# Substitutions in a minibinder against a GFA family protein

A surface that mixes aromatic rings with charged side chains poses two problems at once: a binder has to cover the nonpolar area, and it has to compensate the polar groups that lose their water in the process. The site considered here, on a GFA family protein from Betaproteobacteria, was such a surface, formed by strands and loops. The starting design was a helical minibinder of 66 residues. All structures and outcomes below were computed, and none was measured.

Target sequence: MHGSCLCGAVQLEIQQPLEHAPEACHWSQCRKHTGNFWTGINVRRTALQVRGAESVLWYPSSKEVQRGSCSICGSTLFWNPTLEGYQWTAVAMGCIDTPLNLRISKHTFVGDKGGYYEITDDAPQSQGF

Starting binder sequence: QRYPEREAAEALALYRANRERFPEFRPPAGDPQAFAESLARYLDEKFGIPPDFSNIQGLIVRALAQ

Backbone model:
């Protein structure tokens, strides 16, 4: 499974099989970082290889989380908890080039959803995480 | 229902590294499955975080982001 940022400076390789399904987050932090709502998939850090990592700009959105983007083109790439022992990074679904039959499996923070779109699938929704 | 054994063990390890952040949680003695069940219930009751059988470590992250 492979992907990249828009300009190609950051390249992603992800070893299968995937253990998680894509999740949507409608929280204002997720919306402001992406310009939309966030859809990411958790992957094990040992299964994720990043080329061009020097072009990833990390923003500490909280004490426990950094959000990554491409420093050249601005593509949103990562949601990355920094807790000691946490083994996962969420990768932006929009950056995955490999054709996948994966659907959003749940929506979080739906109470903070933007007014400019509707959730039209039947995946579970929660007001918080 | 049972949590995947690997994920339950990994969640236990993550909890132990961050134990001071959950002073009221009393993990059961025993295997990682019993831990995962108790943790998920505690986090739901304390923080309103619904159980997630596929991502136990994510429950811990969600609780700390509160």
């Amino acid at each position: 499974m492979h992907g990249s940022c828009l300009c190609g400076a950051v390249q992603l390789e992800i070893q299968q099989p995937l253990e998680h399904a894509p999740e949507a987050c409608h929280w204002s932090q997720c919306r402001k970082h992406t310009g939309n709502f966030w859809t990411g998939i958790n992957v094990r850090r040992t299964a994720l290889q990043v080329r061009g990592a020097e072009s990833v700009l990390w923003y500490p959105s909280s004490k426990e989380v950094q959000r990554g983007s491409c420093s050249i083109c601005g593509s949103t790439l990562f949601w990355n908890p920094t807790l000691e022992g946490y083994q996962w990074t969420a990768v932006a679904m929009g950056c995955i080039d490999t054709p996948l039959n994966l659907r959003i499996s749940k929506h979080t923070f739906v109470g903070d959803k933007g007014g400019y779109y509707e959730i039209t699938d039947d995946a579970p929704q929660s007001q918080g995480f | 229902q049972r949590y995947p054994e690997r994920e339950a063990a990994e969640a236990l390890a993550l909890y132990r590294a961050n134990r001071e952040r959950f002073p009221e949680f009393r993990p059961p003695a025993g295997d990682p499955q019993a831990f995962a069940e108790s943790l998920a219930r505690y986090l739901d009751e304390k923080f309103g975080i619904p159980p997630d059988f596929s991502n136990i470590q994510g429950l811990i992250v969600r609780a700390l982001a509160q």

Each step made substitutions in the reference, meaning the best design so far, and was judged against it.

## Step 1: Q57F

Binder Q57, in helix 3, lay against target Y86 and hydrogen-bonded to target Q87. When Q57F was introduced, the prediction was looser binding, and the reference stood. No reliable complex emerged. Phenylalanine cannot make the hydrogen bonds of an amide, and its ring may also have fitted poorly.

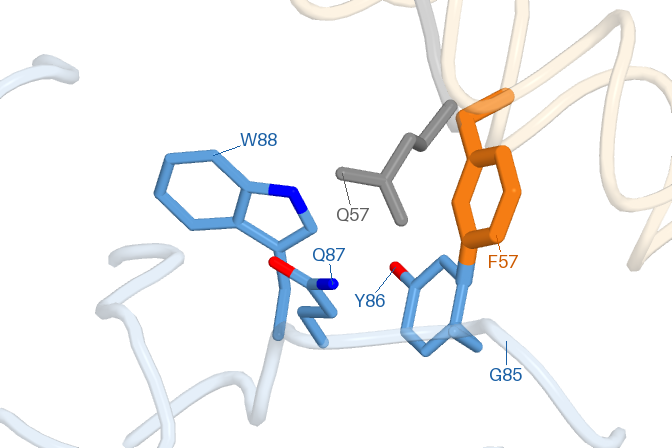
Q57F beside target G85, Y86, Q87 and W88, with the old side chain in gray, the new one in orange and target residues in blue. In every panel, a dashed line is a polar contact in that particular model; the text follows the consensus of the predictions, so the two can differ.

## Step 2: R21H+Q57F

The same substitution was paired with one in helix 1, where binder R21 formed a salt bridge with target E64. With R21H+Q57F applied, predicted binding was reduced, and the pair was dropped. The binder again had no dependable placement. Histidine, short and mostly neutral, probably could not sustain the bridge, although Q57F alone had already been harmful.

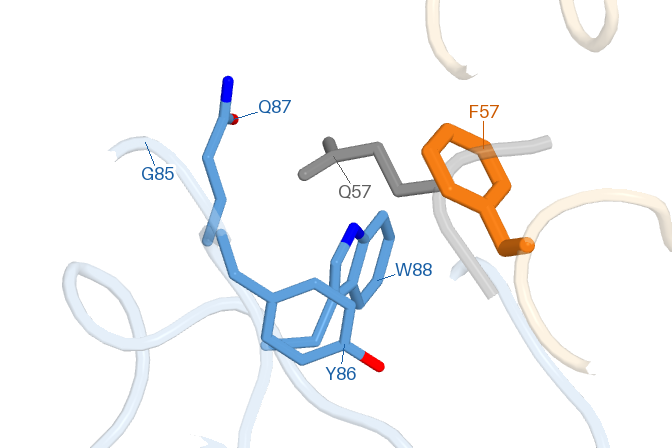
Q57F near target G85, Y86, Q87 and W88.

## Step 3: S54D

Binder S54, in the loop before helix 3, made a backbone hydrogen bond to target H20. The computed verdict on S54D was greatly improved binding, and this design became the reference.

D54 kept that bond but lay near target E23, a like charge, so its own contacts did not explain the gain. Elsewhere, binder E7 met target W88, binder N55 hydrogen-bonded to target Y86, and binder Q57 bonded to the backbone of target G85. Aspartate may have shaped the loop in a way that seated these residues better.

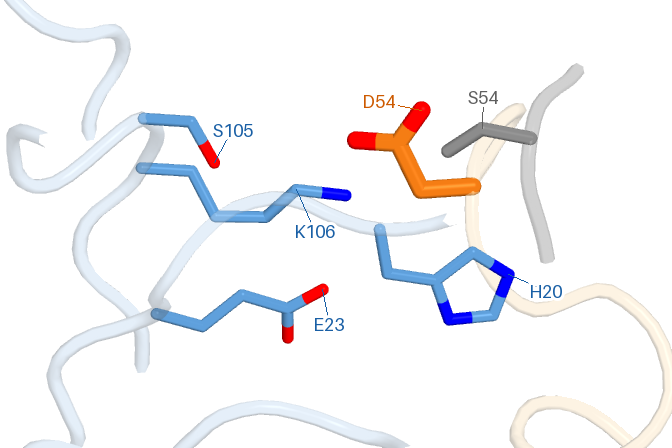
S54D with target H20, E23, S105 and K106.

## Step 4: I49E+Q57D+R62H

Binder I49, in a loop, and R62, in helix 3, both touched target F129, and R62 also paired with target E23. Binder Q57 engaged target G85 through W88. On introducing I49E+Q57D+R62H, we saw far looser predicted binding and no trustworthy pose, so the reference was retained. Two new carboxylates near aromatic surfaces may have been costly to bury, but the three effects could not be separated.

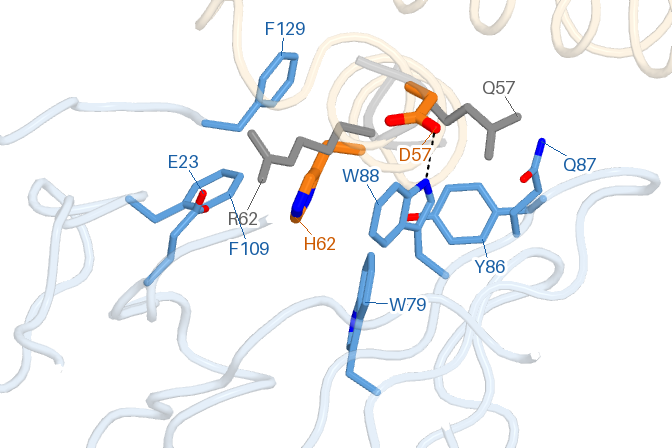
Q57D and R62H among target residues including E23, Y86, Q87 and F129.

## Step 5: G58R

Binder G58, in helix 3, only grazed target Y86. With G58R applied, modelled binding was roughly maintained, and the reference kept its glycine. R58 formed a salt bridge with target E23 and rested on target Y86 and F129. However, it approached the positive target K106, and binder Q57 lost its bond to target G85. The gains and costs plausibly cancelled.

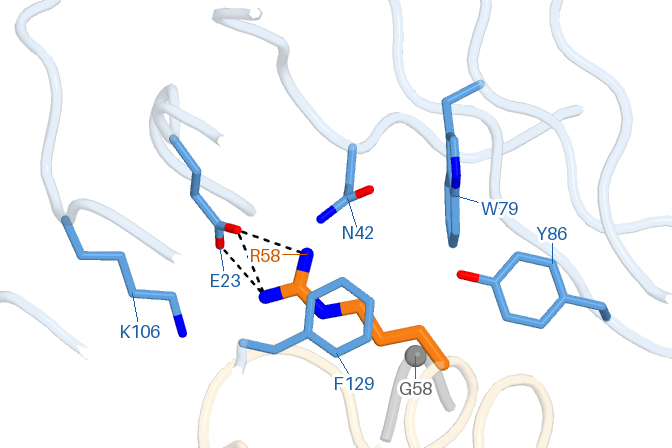
G58R with target residues including E23, Y86, K106 and F129.

## Step 6: R62M+A65I

In helix 3, binder R62 paired with target E23 and touched F129, while binder A65 scarcely reached target E64 and F129. The verdict on R62M+A65I was improved predicted binding, and both substitutions were carried forward.

M62 nestled against target W79, F109 and F129, and I65 against target W27, S62 and E64. An exposed salt bridge often contributes little because water competes for both charges, so trading one for nonpolar contact with aromatic rings was probably favorable. This step did not show how the credit was divided.

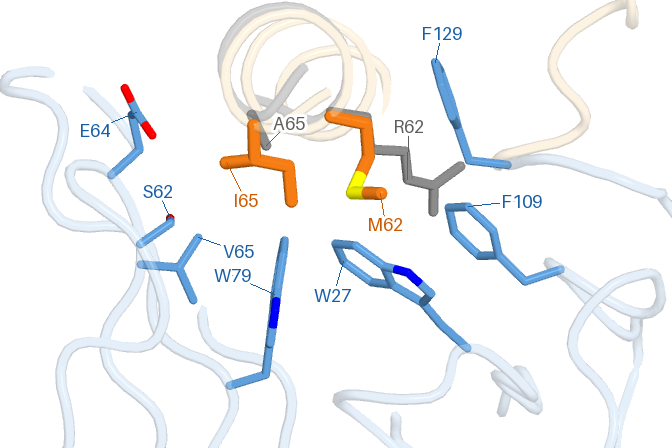
R62M and A65I with target residues including W27, E64, W79, F109 and F129.

## Step 7: E10G+Q57R+Q66M

Binder E10, in helix 1, formed a salt bridge with target R44 and touched Q87. Binder Q57 bonded to target G85 and Q87, and the binder's terminal Q66 lay on target F129. Introducing E10G+Q57R+Q66M gave much looser computed binding, and the set was discarded. No credible pose was obtained. Glycine removed a charge partner and tends to weaken helices, while arginine may have been too long for position 57.

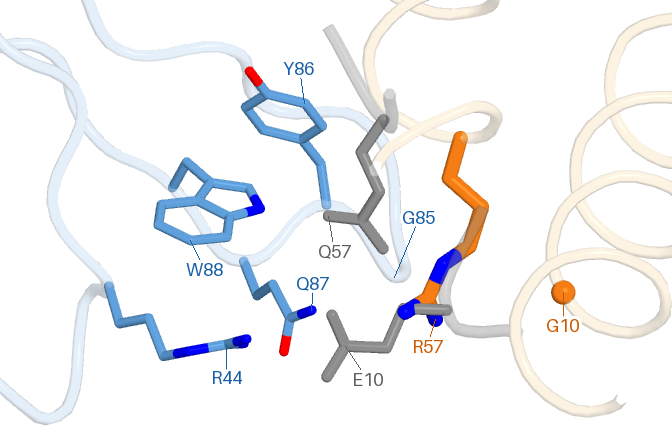
Q57R and E10G near target R44 and G85 through W88.

## Step 8: N55Q

Binder loop residue N55 touched target N42 and W88 and hydrogen-bonded to target Y86. With N55Q applied, predicted binding was sharply reduced, so asparagine stayed. Q55 instead touched target H20 and bonded to target E23 and N42, while binder E7 lost target H20 and W88. One extra methylene apparently carried the same amide away from a more useful position.

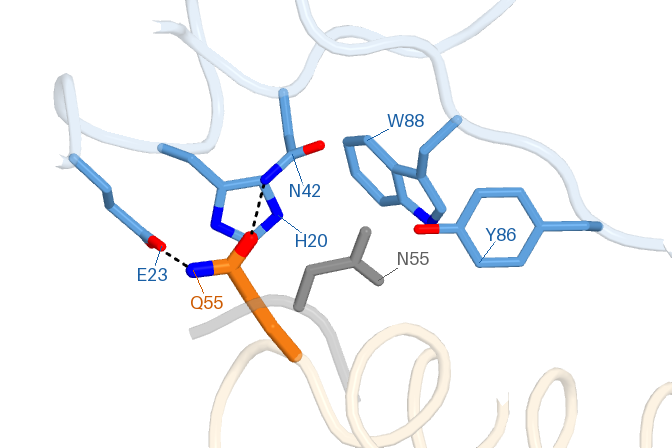
N55Q with target H20, E23, N42, Y86 and W88.

## Step 9: R21Q+I49A+N55Y

Binder R21 paired with target E64, binder I49 now lay on target Q127 and G128, and binder N55 met target N42, Y86 and W88. The modelled verdict on R21Q+I49A+N55Y was greatly reduced binding, leaving the reference in place.

Y55 kept those partners and added target H20, but Q21 lost the salt bridge and A49 made no lasting contact. Binder E7 again lost target H20 and W88, which suggested that larger residues at position 55 disturbed the nearby interface, although the other substitutions may have shared the blame.

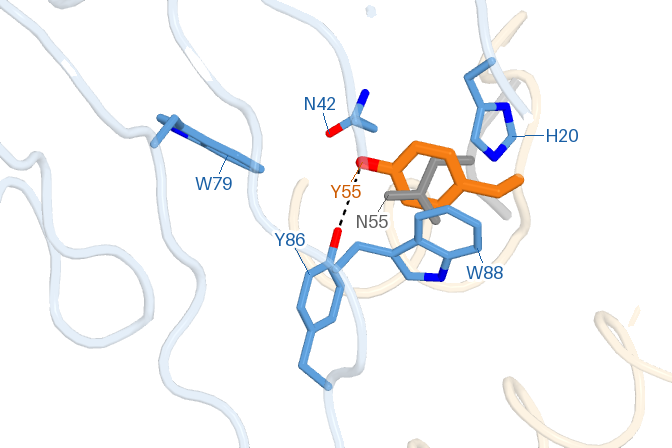
N55Y with target H20, N42, W79, Y86 and W88.

## Step 10: R6Q+R21T+F47W

Binder R6, in helix 1, lay against target R44 despite their like charges. Binder R21 paired with target E64, and binder F47, in helix 2, touched target F129. When R6Q+R21T+F47W was introduced, looser binding was predicted, and none was kept. Q6 hardly reached target R44, and T21 and W47 had no persistent partners. Any relief of repulsion was seemingly outweighed by the lost packing and salt bridge.

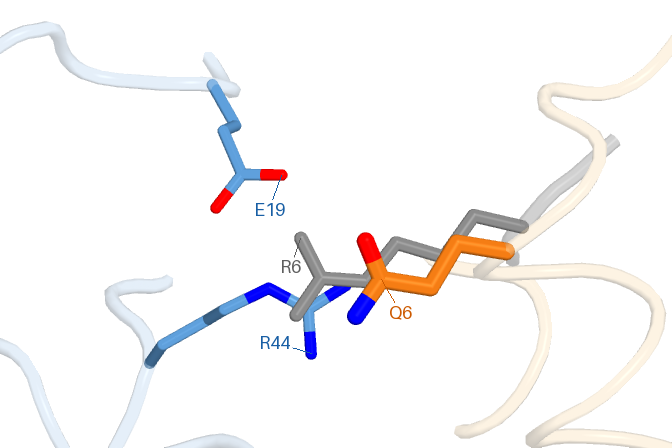
R6Q near target E19 and R44.

## Step 11: Q57D

Binder Q57 hydrogen-bonded to the backbone of target G85 and Q87, made a further bond to Q87, and rested on target Y86 and W88. With Q57D applied alone, computed binding was greatly reduced, and glutamine was retained. D57 kept only the contact with target Y86. Aspartate is shorter and cannot donate hydrogen bonds to backbone carbonyls, which probably explained the loss.

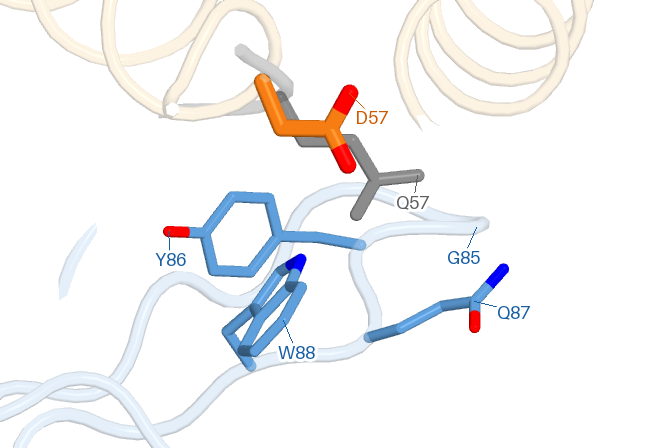
Q57D beside target G85, Y86, Q87 and W88.

## Step 12: R21N+I65K

Binder R21 formed its bridge to target E64, and binder I65 covered target W27, S62 and E64. The predicted verdict on R21N+I65K was reduced binding, so the reference stood. N21 had no stable partner, and K65 retained only target W27. Both positions had thus let go of target E64, and either loss could have mattered.

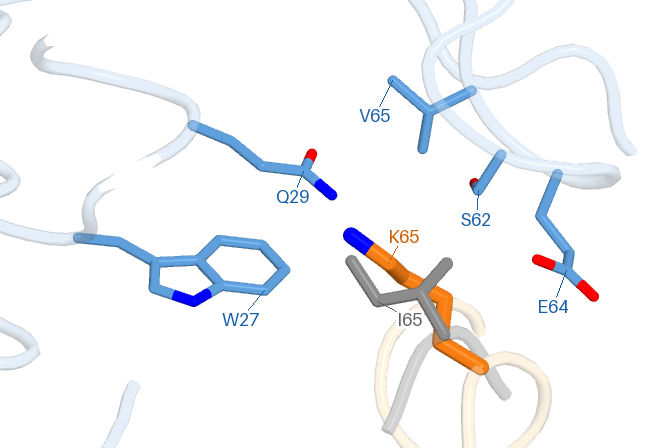
I65K with target W27, Q29, S62, E64 and V65.

## Step 13: Q33V+M62R

Binder Q33, in helix 2, had no regular contact with the target, whereas binder M62 lay among target W79, F109 and F129. On introducing Q33V+M62R, we saw looser modelled binding, and the pair was set aside. Of the three rings, R62 kept only F129, and it sat near the positive target K106. Since V33 also stayed out of the interface, the return to arginine was the likelier cause.

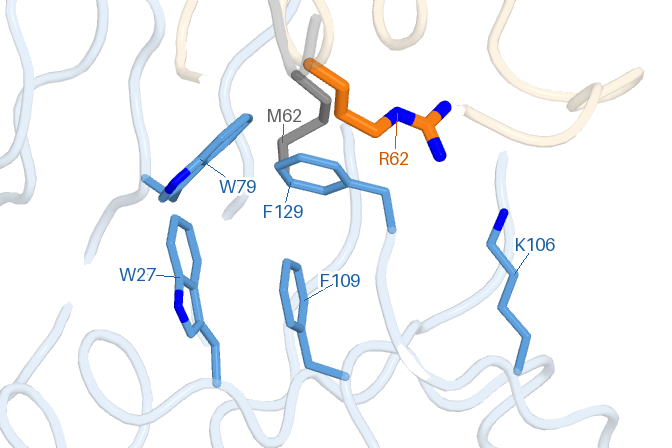
M62R with target W27, W79, K106, F109 and F129.

## Step 14: R6K+A63D+L64F

Binder R6 touched target R44. In helix 3, binder A63 brushed target F129, and binder L64 sat against target E64 and L83. With R6K+A63D+L64F applied, expected binding was much reduced, and the reference was unchanged.

The binder shifted on the target. K6 remained near target R44, D63 skimmed target L83, and F64 made only glancing contact with target W27, V65 and W79. The bulkier ring or the new charge may have displaced helix 3.

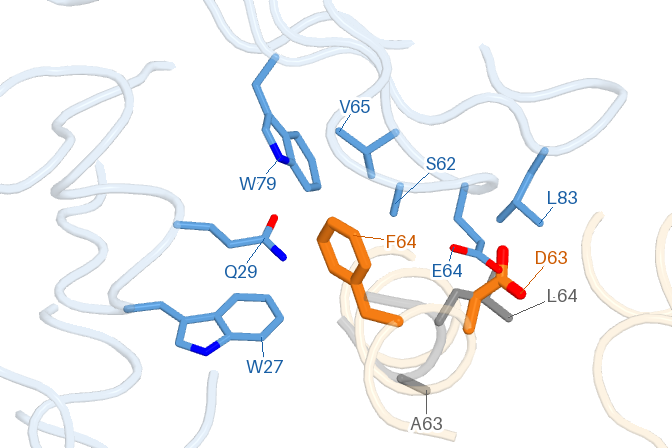
L64F and A63D near target W27, V65, W79 and L83, with the old binder laid onto the new pose.

## Step 15: D52N

Binder loop residue D52 formed a salt bridge with target K106 and a backbone hydrogen bond with target F129. The computed verdict on D52N was essentially unchanged binding, and aspartate stayed. N52 hydrogen-bonded to target K106, which suggested that a neutral polar group could stand in for the charge. Binder Q57 lost one bond to target Q87 but kept those to the target backbone.

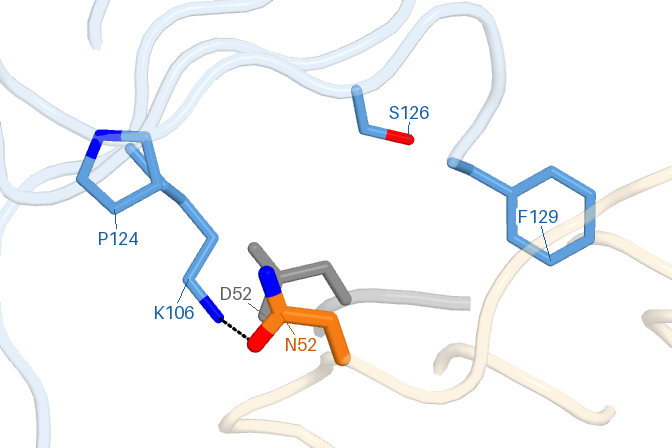
D52N with target K106, P124, S126 and F129.

## Step 16: Q57E+G58D+M62R

Along helix 3, binder Q57 bonded to target G85 and Q87, binder G58 grazed target Y86, and binder M62 met target W79, F109 and F129. Introducing Q57E+G58D+M62R gave far looser predicted binding, and the set was rejected.

E57 touched target Y86 and bonded to W88 but lost the backbone bonds. D58 bonded to target Y86 while lying near the negative target E23. R62 regained its bridge to E23 but gave up two aromatic partners. The new polar contacts apparently did not repay these costs.

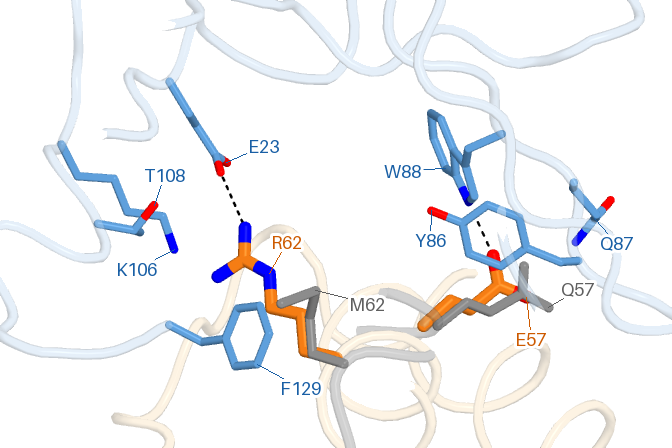
Q57E and M62R with target residues including E23, Y86, W88, K106 and F129.

## Step 17: V61A+M62A+A63E

Binder V61, in helix 3, fitted against target W79, P81 and Y86. Binder M62 covered its three target rings, and binder A63 lightly touched target F129. With V61A+M62A+A63E applied, modelled binding was greatly reduced, and the reference stood. The complex could not be placed with confidence. Two alanines probably left the aromatic surface poorly covered, though the added charge may have contributed.

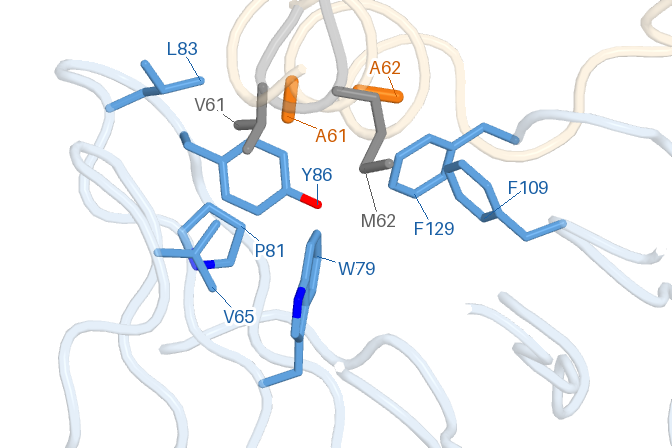
V61A and M62A with target residues including W79, P81, Y86, F109 and F129.

## Step 18: I49V+I56P+L59I

Binder I49 touched target Q127 and G128. In helix 3, binder I56 had no consistent target partner, and binder L59 touched target F129. The verdict on I49V+I56P+L59I was improved predicted binding, and this design became the reference.

None of the new residues made lasting contact with the target. Binder L14 moved from target G85 to L83, binder N55 lost target N42, and binder Q57 lost one bond to target Q87. These contacts did not explain the gain. Proline is often well suited to the start of a helix and may have stiffened the binder, but it was not tested alone.

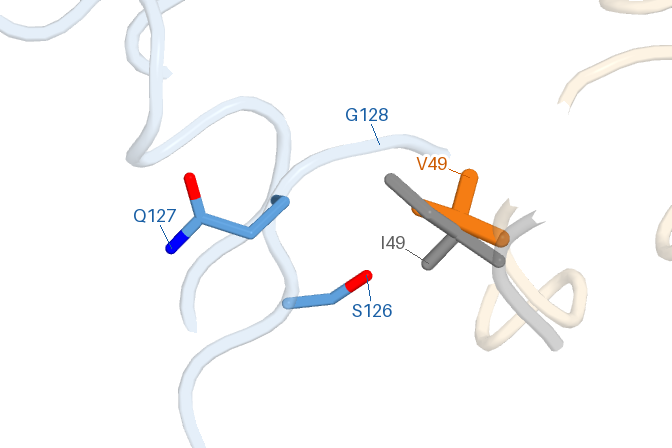
I49V near target S126, Q127 and G128.

## The design with I49V+S54D+I56P+L59I+R62M+A65I

The best design overall came from step 18 and included the substitutions of steps 3 and 6. Its predicted binding was far better than that of the start, and its interface was modelled with confidence.

Final binder sequence: QRYPEREAAEALALYRANRERFPEFRPPAGDPQAFAESLARYLDEKFGVPPDFDNPQGIIVMALIQ

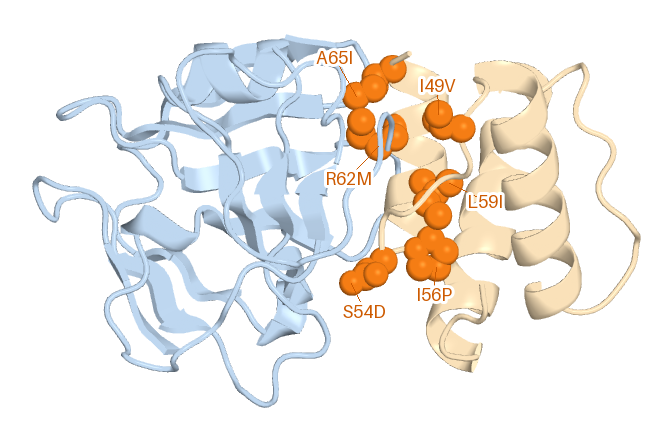
The whole final complex, with the target in pale blue, the binder in pale orange and the side chains that differ from the start as orange spheres.

## What the target wanted from a binder

The predictions favored an interface centered on helix 3. Binder position 57 called for glutamine, whose amide reached the backbone of target G85 and Q87. Phenylalanine and aspartate each fared worse alone, as did combinations containing glutamate or arginine. Further along, the favored side chains were nonpolar and of moderate size: binder V61 on target W79, P81 and Y86, binder M62 on target W79 and F129, binder L64 on target E64 and L83, and binder I65 on target W27. The evidence for these four came from grouped substitutions.

In the preceding binder loop, the predictions strongly favored aspartate over serine at 54 and asparagine over glutamine at 55. Binder V49, P56 and I59 helped as a set, perhaps through the binder's own shape. Salt bridges joined binder E10, R21 and D52 to target R44, E64 and K106, respectively. Asparagine served about equally at 52, whereas every combination that removed E10 or R21 fared worse.

The changes to avoid, on this computed evidence, were replacing Q57, enlarging N55, and shrinking or charging the nonpolar face of helix 3. An added salt bridge to target E23 brought no net benefit in the variants that gained one, so a new contact was best judged together with whatever it displaced.